The target was an HTH tetR-type domain-containing protein.

Target sequence: MPDAGSQRSDALRNREAILQVAHDALAANPDASLNSIAKRAGVGAGTLYRHFPTREALILEVYRHDVGRLVGSVPDVLAAHADAPLDALRRWFTTLTAYVRLKHGLGDALNTAAAQEVVSETSVSVTAAVGQLLDACARAGATRPGLDPADVIMIISCLWRTPDTPEGAAQAARLLELAIDGFRP

Starting binder sequence: GKEEMRQEHLRLAREALEYVPEGSMLYLAIENMIEAAENEDDVFQWLFGFFHARAILKRAKAQ

A model of the two together, with the target as the first chain:
């Protein structure tokens, strides 16, 4: 039988697999139930409830997982755009905007004290990621120095309110370019 | 509750505006976040924006 460390590793892989299935299910149907997610993940309902006691808990962990992936992508995005870090920033914010607009069933889950803590924690991570992107841009002379990541994120967040239509997405793309022009030296 | 939390976020965002130059891009962005919260638009948009407005307020009060 595997030792305690091996059992913990299997449990972590199971949890991440459940989160990926939940991500996909909530993207397709924001009202997806825990039972439907358990069925889709091929796990018993009891197994799912042990990891995620409520639908809200699952939604918050999906949110944490998704933001973690986005934050973790910064080194790869910068490497892919080494000669043009403003393109890395543009790409990363485009991905963030698309995620926000997808609406992963975050509604009532975000109205709890637990949600406040999760959103606060992830906002710190996002701020650090944006700081890395801005530092790379400033070193390349693509943006003026001293841009505060909180200011930049606040400005970009306005793009999230454009209509959920192809026309709204096109508007969001144009507004992103105007904001980026405002960050130039 | 939900409504009490929303009203507290609105209060802090409005306070943050007092420290941001009127008509600036940042000022307009905070106003947009306030409008989203007032209309109870996508909760993620205004809640996430709230934590960044709090950061702006903390920076301003530290000066």
């Amino acid at each position: 039988m595997p030792d305690a460390g091996s059992q913990r590793s299997d449990a972590l892989r199971n949890r991440e697999a459940i989160l990926q299935v939940a991500h996909d299910a909530l993207a397709a149907n924001p009202d997806a139930s825990l039972n439907s997610i358990a069925k889709r993940a091929g796990v018993g309902a009891g197994t799912l409830y042990r990891h995620f006691p409520t639908r809200e808990a699952l939604i918050l962990e999906v949110y944490r997982h998704d933001v973690g992936r986005l934050v973790g992508s910064v080194p790869d995005v910068l490497a892919a755009h080494a000669d043009a870090p403003l393109d890395a920033l543009r790409r990363w914010f485009t991905t963030l905007t698309a995620y926000v607009r997808l609406k992963h069933g975050l509604g009532d889950a975000l109205n709890t004290a637990a949600a406040q803590e999760v959103v606060s924690e992830t906002s710190v991570s996002v701020t650090a990621a944006v700081g890395q992107l801005l530092d790379a841009c400033a070193r390349a002379g693509a943006t003026r120095p001293g841009l505060d990541p909180a200011d930049v994120i606040m400005i970009i967040s306005c793009l999230w309110r454009t209509p959920d239509t192809p026309e709204g997405a096109a508007q969001a793309a144009r507004l992103l370019e105007l904001a980026i022009d405002g960050f130039r030296p | 509750g939900k409504e009490e939390m929303r009203q507290e976020h609105l209060r802090l965002a409005r306070e943050a505006l007092e420290y941001v130059p009127e008509g600036s891009m940042l000022y307009l962005a905070i106003e947009n976040m306030i409008e989203a919260a007032e209309n109870e638009d996508d909760v993620f948009q205004w809640l996430f924006g709230f934590f960044h407005a709090r950061a702006i307020l903390k920076r301003a009060k530290a000066q």

All structures and binding changes were predicted by a computational model rather than measured.

## Trial 1: position 53

With binder Ala53 mutated to Leu, binding was predicted to increase relative to the starting design. In helix 3, alanine had only grazed target Met154, whereas leucine packed against it, probably because the longer aliphatic side chain could reach this nonpolar surface. Binder Gln45 also moved its hydrogen bond from the backbone of target Trp160 to that of Ser157. This variant became the parent, the best design so far and the basis for further mutations.

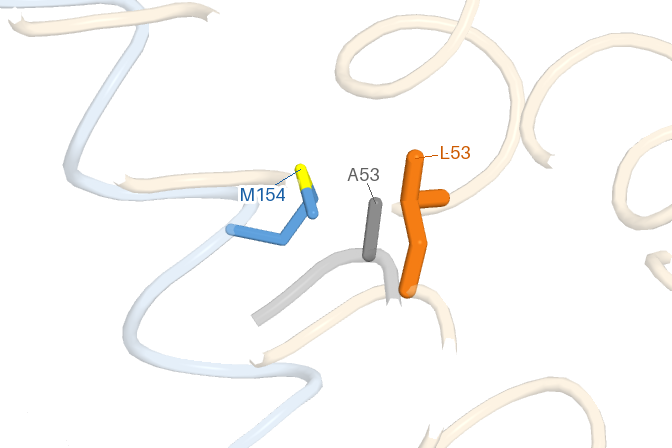
Ala53 to Leu beside target Met154, with the old side chain gray, the new one orange and the target residue blue. Dashes in these pictures mark polar contacts in a single prediction; the text counts only contacts that most of the models share.

## Trial 2: positions 44, 48 and 51

Phe44 to Leu, Phe48 to Ser and Phe51 to Asn in the binder were together expected to lower affinity. The three helix 3 rings had covered a largely hydrophobic target surface including Val100, Val119, Ile153 and Trp160. Leu44 still reached target Tyr63 and Leu110, but Ser48 made only glancing contact, and Asn51 exchanged packing for a hydrogen bond to target Ser123. That bond apparently could not offset the combined loss of aromatic packing, and the parent was kept.

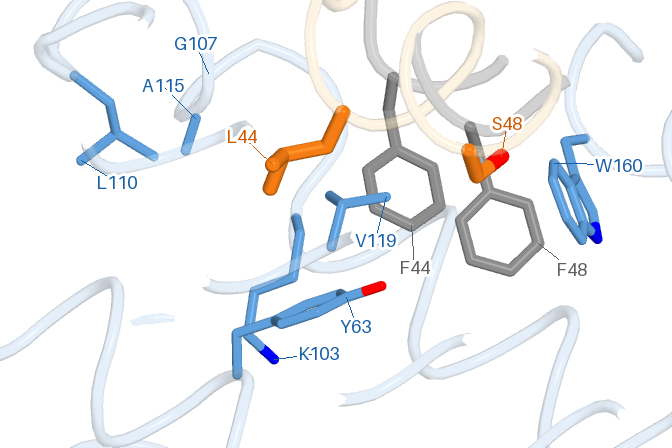
Phe44 to Leu and Phe48 to Ser among target residues including Tyr63, Leu110, Val119 and Trp160.

## Trial 3: positions 5, 45 and 52

A binder carrying Met5 to Leu, Gln45 to Glu and His52 to Phe was predicted to fall far short of the parent and was set aside. In the parent, Met5 of helix 1 lay against target Gln116, while Gln45 and His52 of helix 3 hydrogen bonded to the target's Ser157 backbone and Thr127, respectively. The variant could not be placed reliably on the target. Disruption of those polar contacts may have contributed, but no single mutation could be blamed.

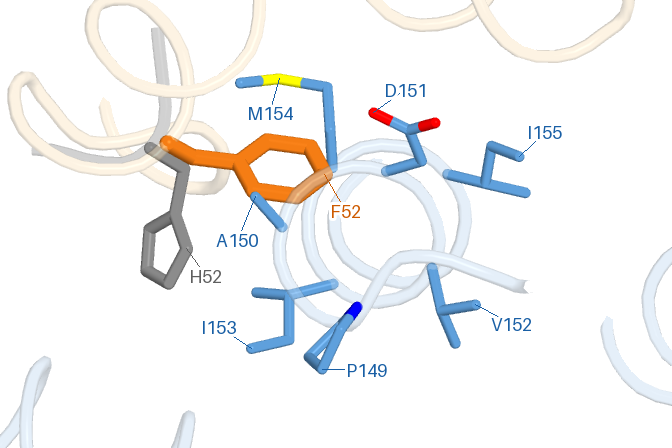
His52 to Phe, overlaid on the parent's pose, near target Ala150, Ile153 and Met154.

## Trial 4: position 36

Once binder Ala36 was changed to Ser, binding was expected to rise above that of the parent. This helix 2 residue went from packing against target Arg161 to scarcely touching it. The arginine gained a hydrogen bond with binder Asn32 and lost its salt bridge to binder Glu35. A small polar neighbor may have suited the charged arginine, although these mixed changes offered no clear explanation. Ser36 was carried forward.

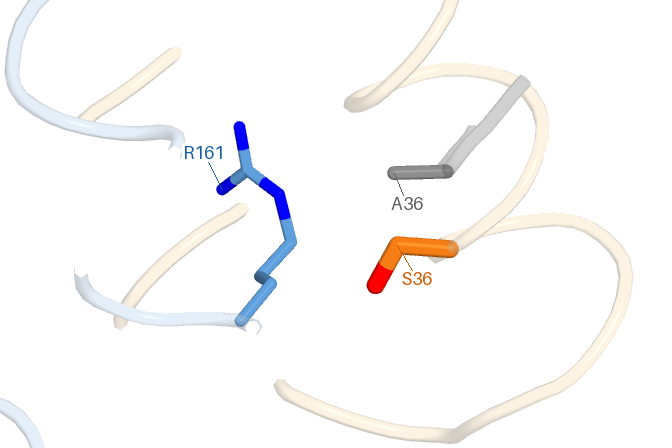
Ala36 to Ser beside target Arg161.

## Trial 5: position 50

Phe50 to Ser in the binder was predicted to raise affinity greatly. Neither side chain made a stable target contact from this helix 3 position. Nearby, binder Phe51 gained packing against target Ser120, while binder Met25 lost contact with target Ala179. The contacts did not account for so large an effect; removing a bulky ring may have let the helix settle differently. Ser50 was incorporated into the parent.

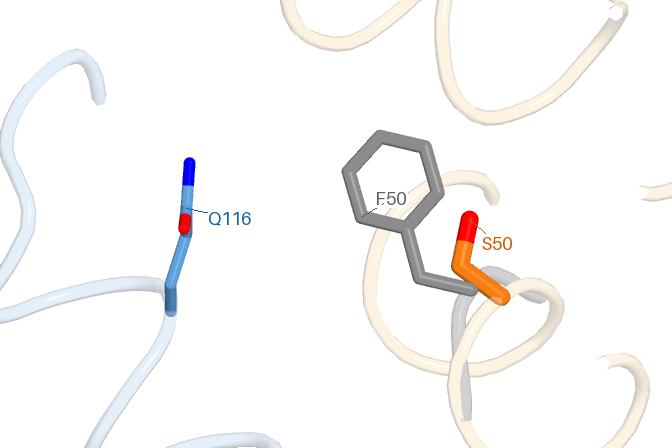
Phe50 to Ser, shown with target Gln116.

## Trial 6: position 53

The binder with Leu53 mutated to Tyr was predicted to underperform the parent by a wide margin. Tyrosine still lay against target Met154, but the surrounding packing shifted. Despite some new contacts, binder Ile30, Phe48 and Phe51 lost target Met154, Val126 and Ser120, respectively. Taken with the alanine result, this suggested that the site suited a medium aliphatic side chain and was crowded by a phenol ring. Leu53 was retained.

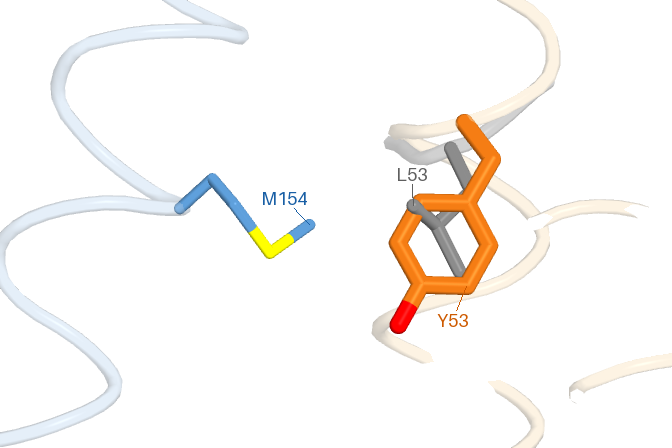
Leu53 to Tyr beside target Met154.

## Trial 7: positions 5, 33 and 52

With binder mutations Met5 to Tyr, Met33 to Ala and His52 to Tyr combined, predicted binding increased over the parent. Tyr5 kept methionine's contacts with target Asn111 and Gln116, added packing against Thr112, and hydrogen bonded to the backbone of Thr112 and Ala113. Tyr52 extended histidine's contact with target Ile153 to Ala150 and Met154, whereas Ala33 in helix 2 largely withdrew from Met154. The broad tyrosine rings plausibly improved coverage, but individual contributions were not separated. All three mutations were carried forward.

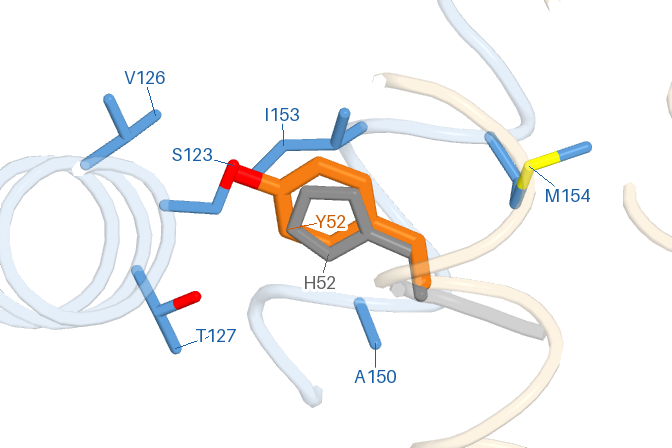
His52 to Tyr among target residues including Thr127, Ala150, Ile153 and Met154.

## Trial 8: positions 5, 25 and 47

Tyr5 to Val, Met25 to Leu and Leu47 to His in the binder were expected to reduce affinity. Val5 held none of tyrosine's target contacts. In helix 2, Leu25 kept target Ile155 but lost Gly182 and Phe183, and in helix 3, His47 kept target Gln116 and Val119 but lost Ala115. Shorter reach or greater polarity could have been responsible, as every mutated site gave up contact. The parent was unchanged.

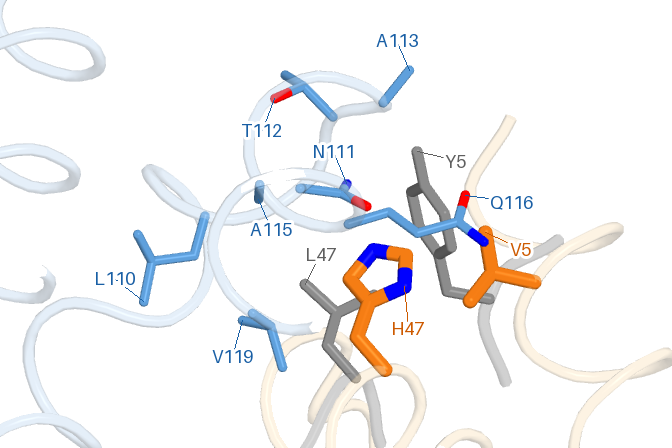
Leu47 to His and Tyr5 to Val near target Asn111, Thr112, Ala115, Gln116 and Val119.

## Trial 9: position 42

Against the parent, the binder with Asp42 mutated to Glu fared far worse in the prediction. Asp42, in the loop before helix 3, had both rested against and hydrogen bonded to target His104. No dependable binding arrangement emerged for Glu42. Because glutamate preserves the charge but adds a methylene group, side chain length probably mattered to this contact or to the loop's shape. Asp42 was kept.

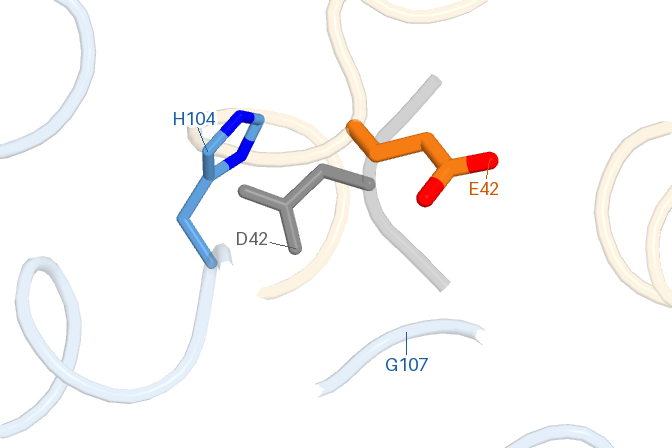
Asp42 to Glu, overlaid on the parent's pose, with target His104 and Gly107.

## Trial 10: position 5

When binder Tyr5 was changed to Leu, binding was expected to stay about level with the parent. Leucine preserved packing against target Asn111 and Gln116 but lost the hydrogen bonds to the target backbone. Those bonds therefore appeared dispensable, provided the side chain was long enough to pack. Without a predicted gain, Tyr5 remained.

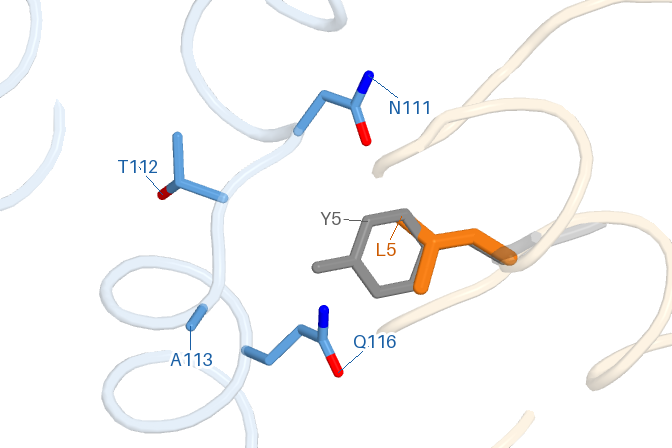
Tyr5 to Leu with target Asn111, Thr112, Ala113 and Gln116.

## Trial 11: position 26

Leu26 to Ala in the binder was predicted to weaken affinity. From helix 2, leucine had spanned target Asp151, Met154 and Ile155, whereas alanine merely brushed Ile155. Binder Ile56 also lost its packing against target Ala150 and Met154. A methyl group was probably too small to cover this mostly nonpolar patch, and Leu26 was retained.

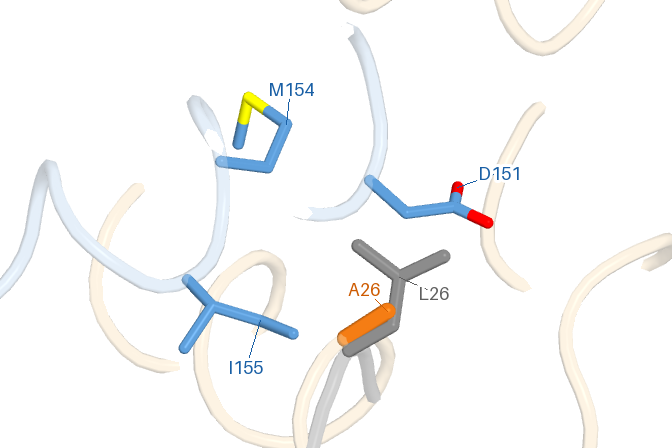
Leu26 to Ala with target Asp151, Met154 and Ile155.

## Trial 12: position 44

The binder bearing Phe44 to Gln was predicted to trail the parent by a large margin. The phenyl ring had nestled among target Tyr63, Val100, Lys103, Leu110 and Val119, and the variant yielded no reliable complex. Burying a polar amide in this mainly hydrophobic pocket would probably cost hydration without replacing the ring's packing. The mutation was not adopted.

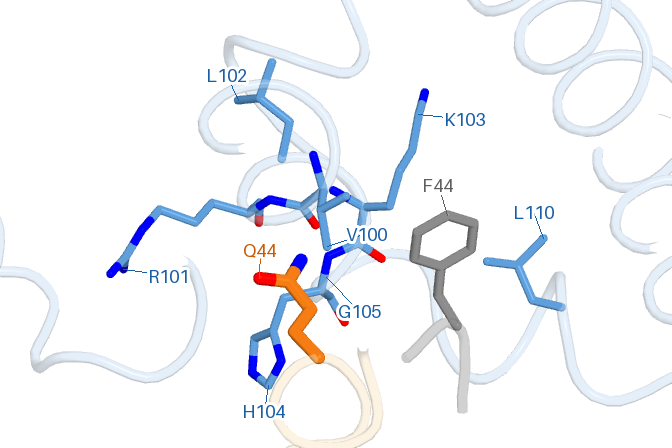
Phe44 to Gln, overlaid on the parent's pose, near target Val100, Lys103 and Leu110.

## Trial 13: positions 29, 41 and 44

With Ala29 to Glu, Asp41 to Gln and Phe44 to Trp in the binder, binding was expected to drop sharply from the parent's level. Ala29 of helix 2 had sat against target Ile155, loop residue Asp41 had lightly touched target His104, and Phe44 had occupied its pocket. The variant's placement was uncertain. A charge beside isoleucine or an oversized ring could have been unfavorable, but the three effects were not distinguishable. The parent was kept.

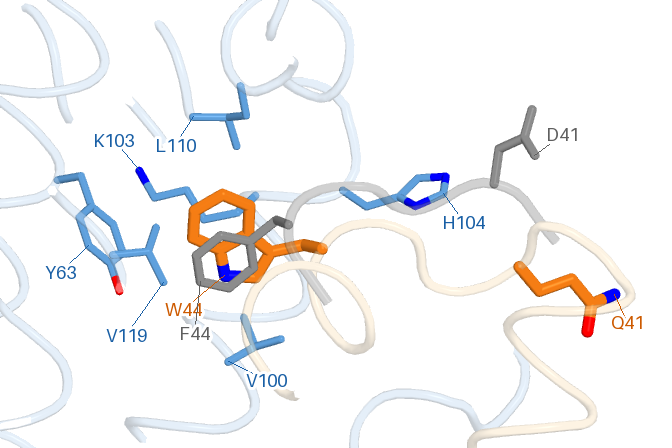
Phe44 to Trp and Asp41 to Gln, overlaid on the parent's pose, near target Tyr63, Val100, His104 and Leu110.

## Trial 14: position 32

Asn32 to Trp in the binder was expected to leave affinity essentially intact. This helix 2 position traded a hydrogen bond to target Arg161 for packing against target Cys158, Arg161 and Leu175. The broad indole surface seemingly compensated for the lost polar interaction without exceeding it, and Asn32 stayed in the parent.

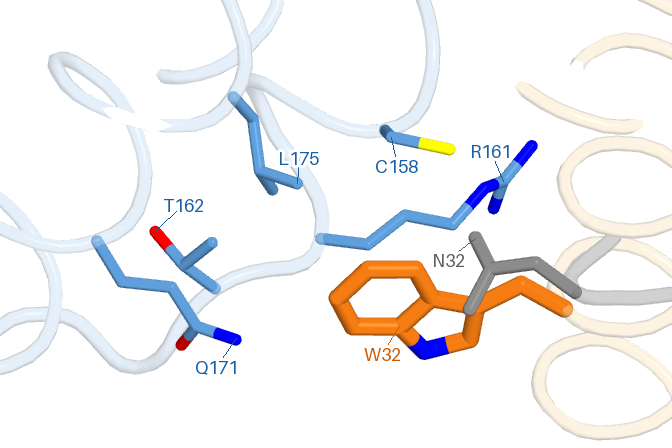
Asn32 to Trp among target residues including Cys158, Arg161 and Leu175.

## Trial 15: position 52

The binder with Tyr52 mutated to Phe stood far below the parent in predicted binding. Tyrosine had packed against target Ala150, Ile153 and Met154, but without its hydroxyl the binder could not be positioned with confidence. Consistent with trial 3, the site seemed to prefer a ring bearing a polar group. No target hydrogen bond was assigned to Tyr52, however, so the contacts left the hydroxyl's role unexplained. Tyr52 was retained.

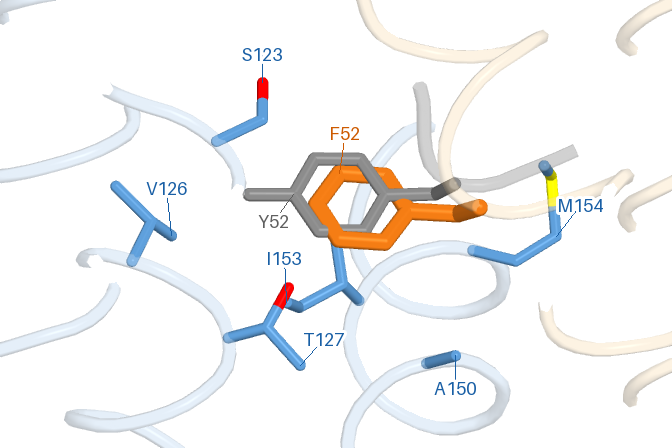
Tyr52 to Phe near target Ser123, Thr127, Ala150, Ile153 and Met154.

## Trial 16: position 32

Once binder Asn32 was mutated to Asp, binding was predicted to fall steeply relative to the parent. Asparagine had hydrogen bonded to target Arg161, and although aspartate could in principle form a salt bridge there, no trustworthy complex was obtained. Since the much larger tryptophan was tolerated, negative charge was a likelier cause than size. The mutation was not carried forward.

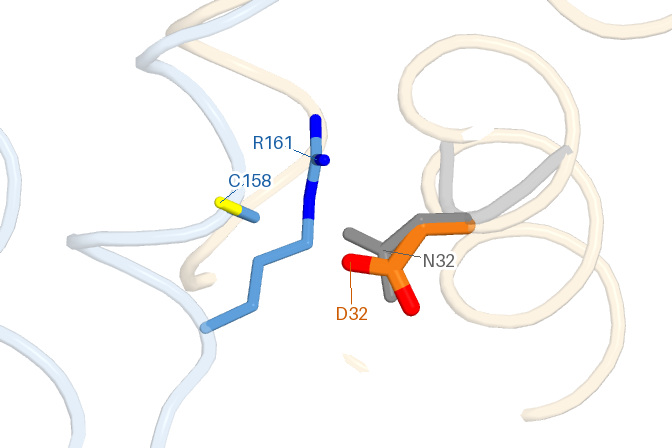
Asn32 to Asp, overlaid on the parent's pose, with target Cys158 and Arg161.

## Final design and target preferences

The best design overall was the trial 7 variant, with a confidently modelled interface and far stronger predicted binding than the start. It carried Met5 to Tyr, Met33 to Ala, Ala36 to Ser, Phe50 to Ser, His52 to Tyr and Ala53 to Leu.

Final binder sequence: GKEEYRQEHLRLAREALEYVPEGSMLYLAIENAIESAENEDDVFQWLFGSFYLRAILKRAKAQ

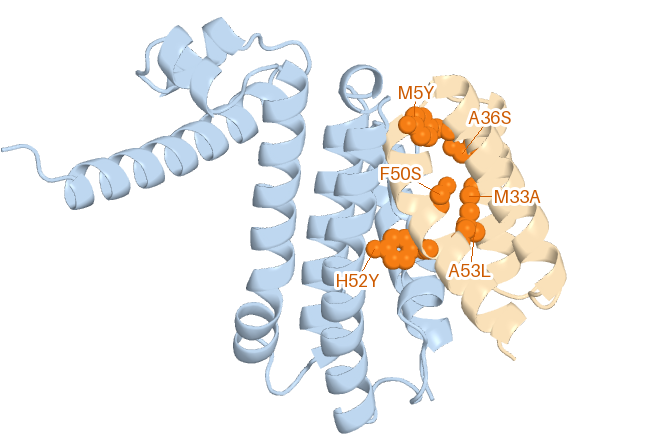
The final complex, with the target pale blue, the binder pale orange and side chains that differ from the start as orange spheres.

The predictions favored a hydrophobic face on binder helix 3, with Phe44 in the pocket around target Tyr63, Val100 and Leu110, and Tyr52 and a medium aliphatic residue, Leu53, against target Met154. Binder Leu47, Phe48 and Phe51 extended this face, although they were mutated only in combinations. At binder position 50, which made no stable contact, serine was strongly preferred to phenylalanine.

Around this core, the predictions favored binder Leu26 against target Met154 and Ile155, and the short carboxylate of binder Asp42 at target His104. Tyrosine and leucine served similarly at binder position 5, as did the uncharged asparagine and tryptophan at 32. The binder changes to avoid, according to the predictions, were truncation at 26, aspartate at 32, a longer acid at 42, a polar amide at 44, a ring without a polar group at 52, and a bulky tyrosine at 53.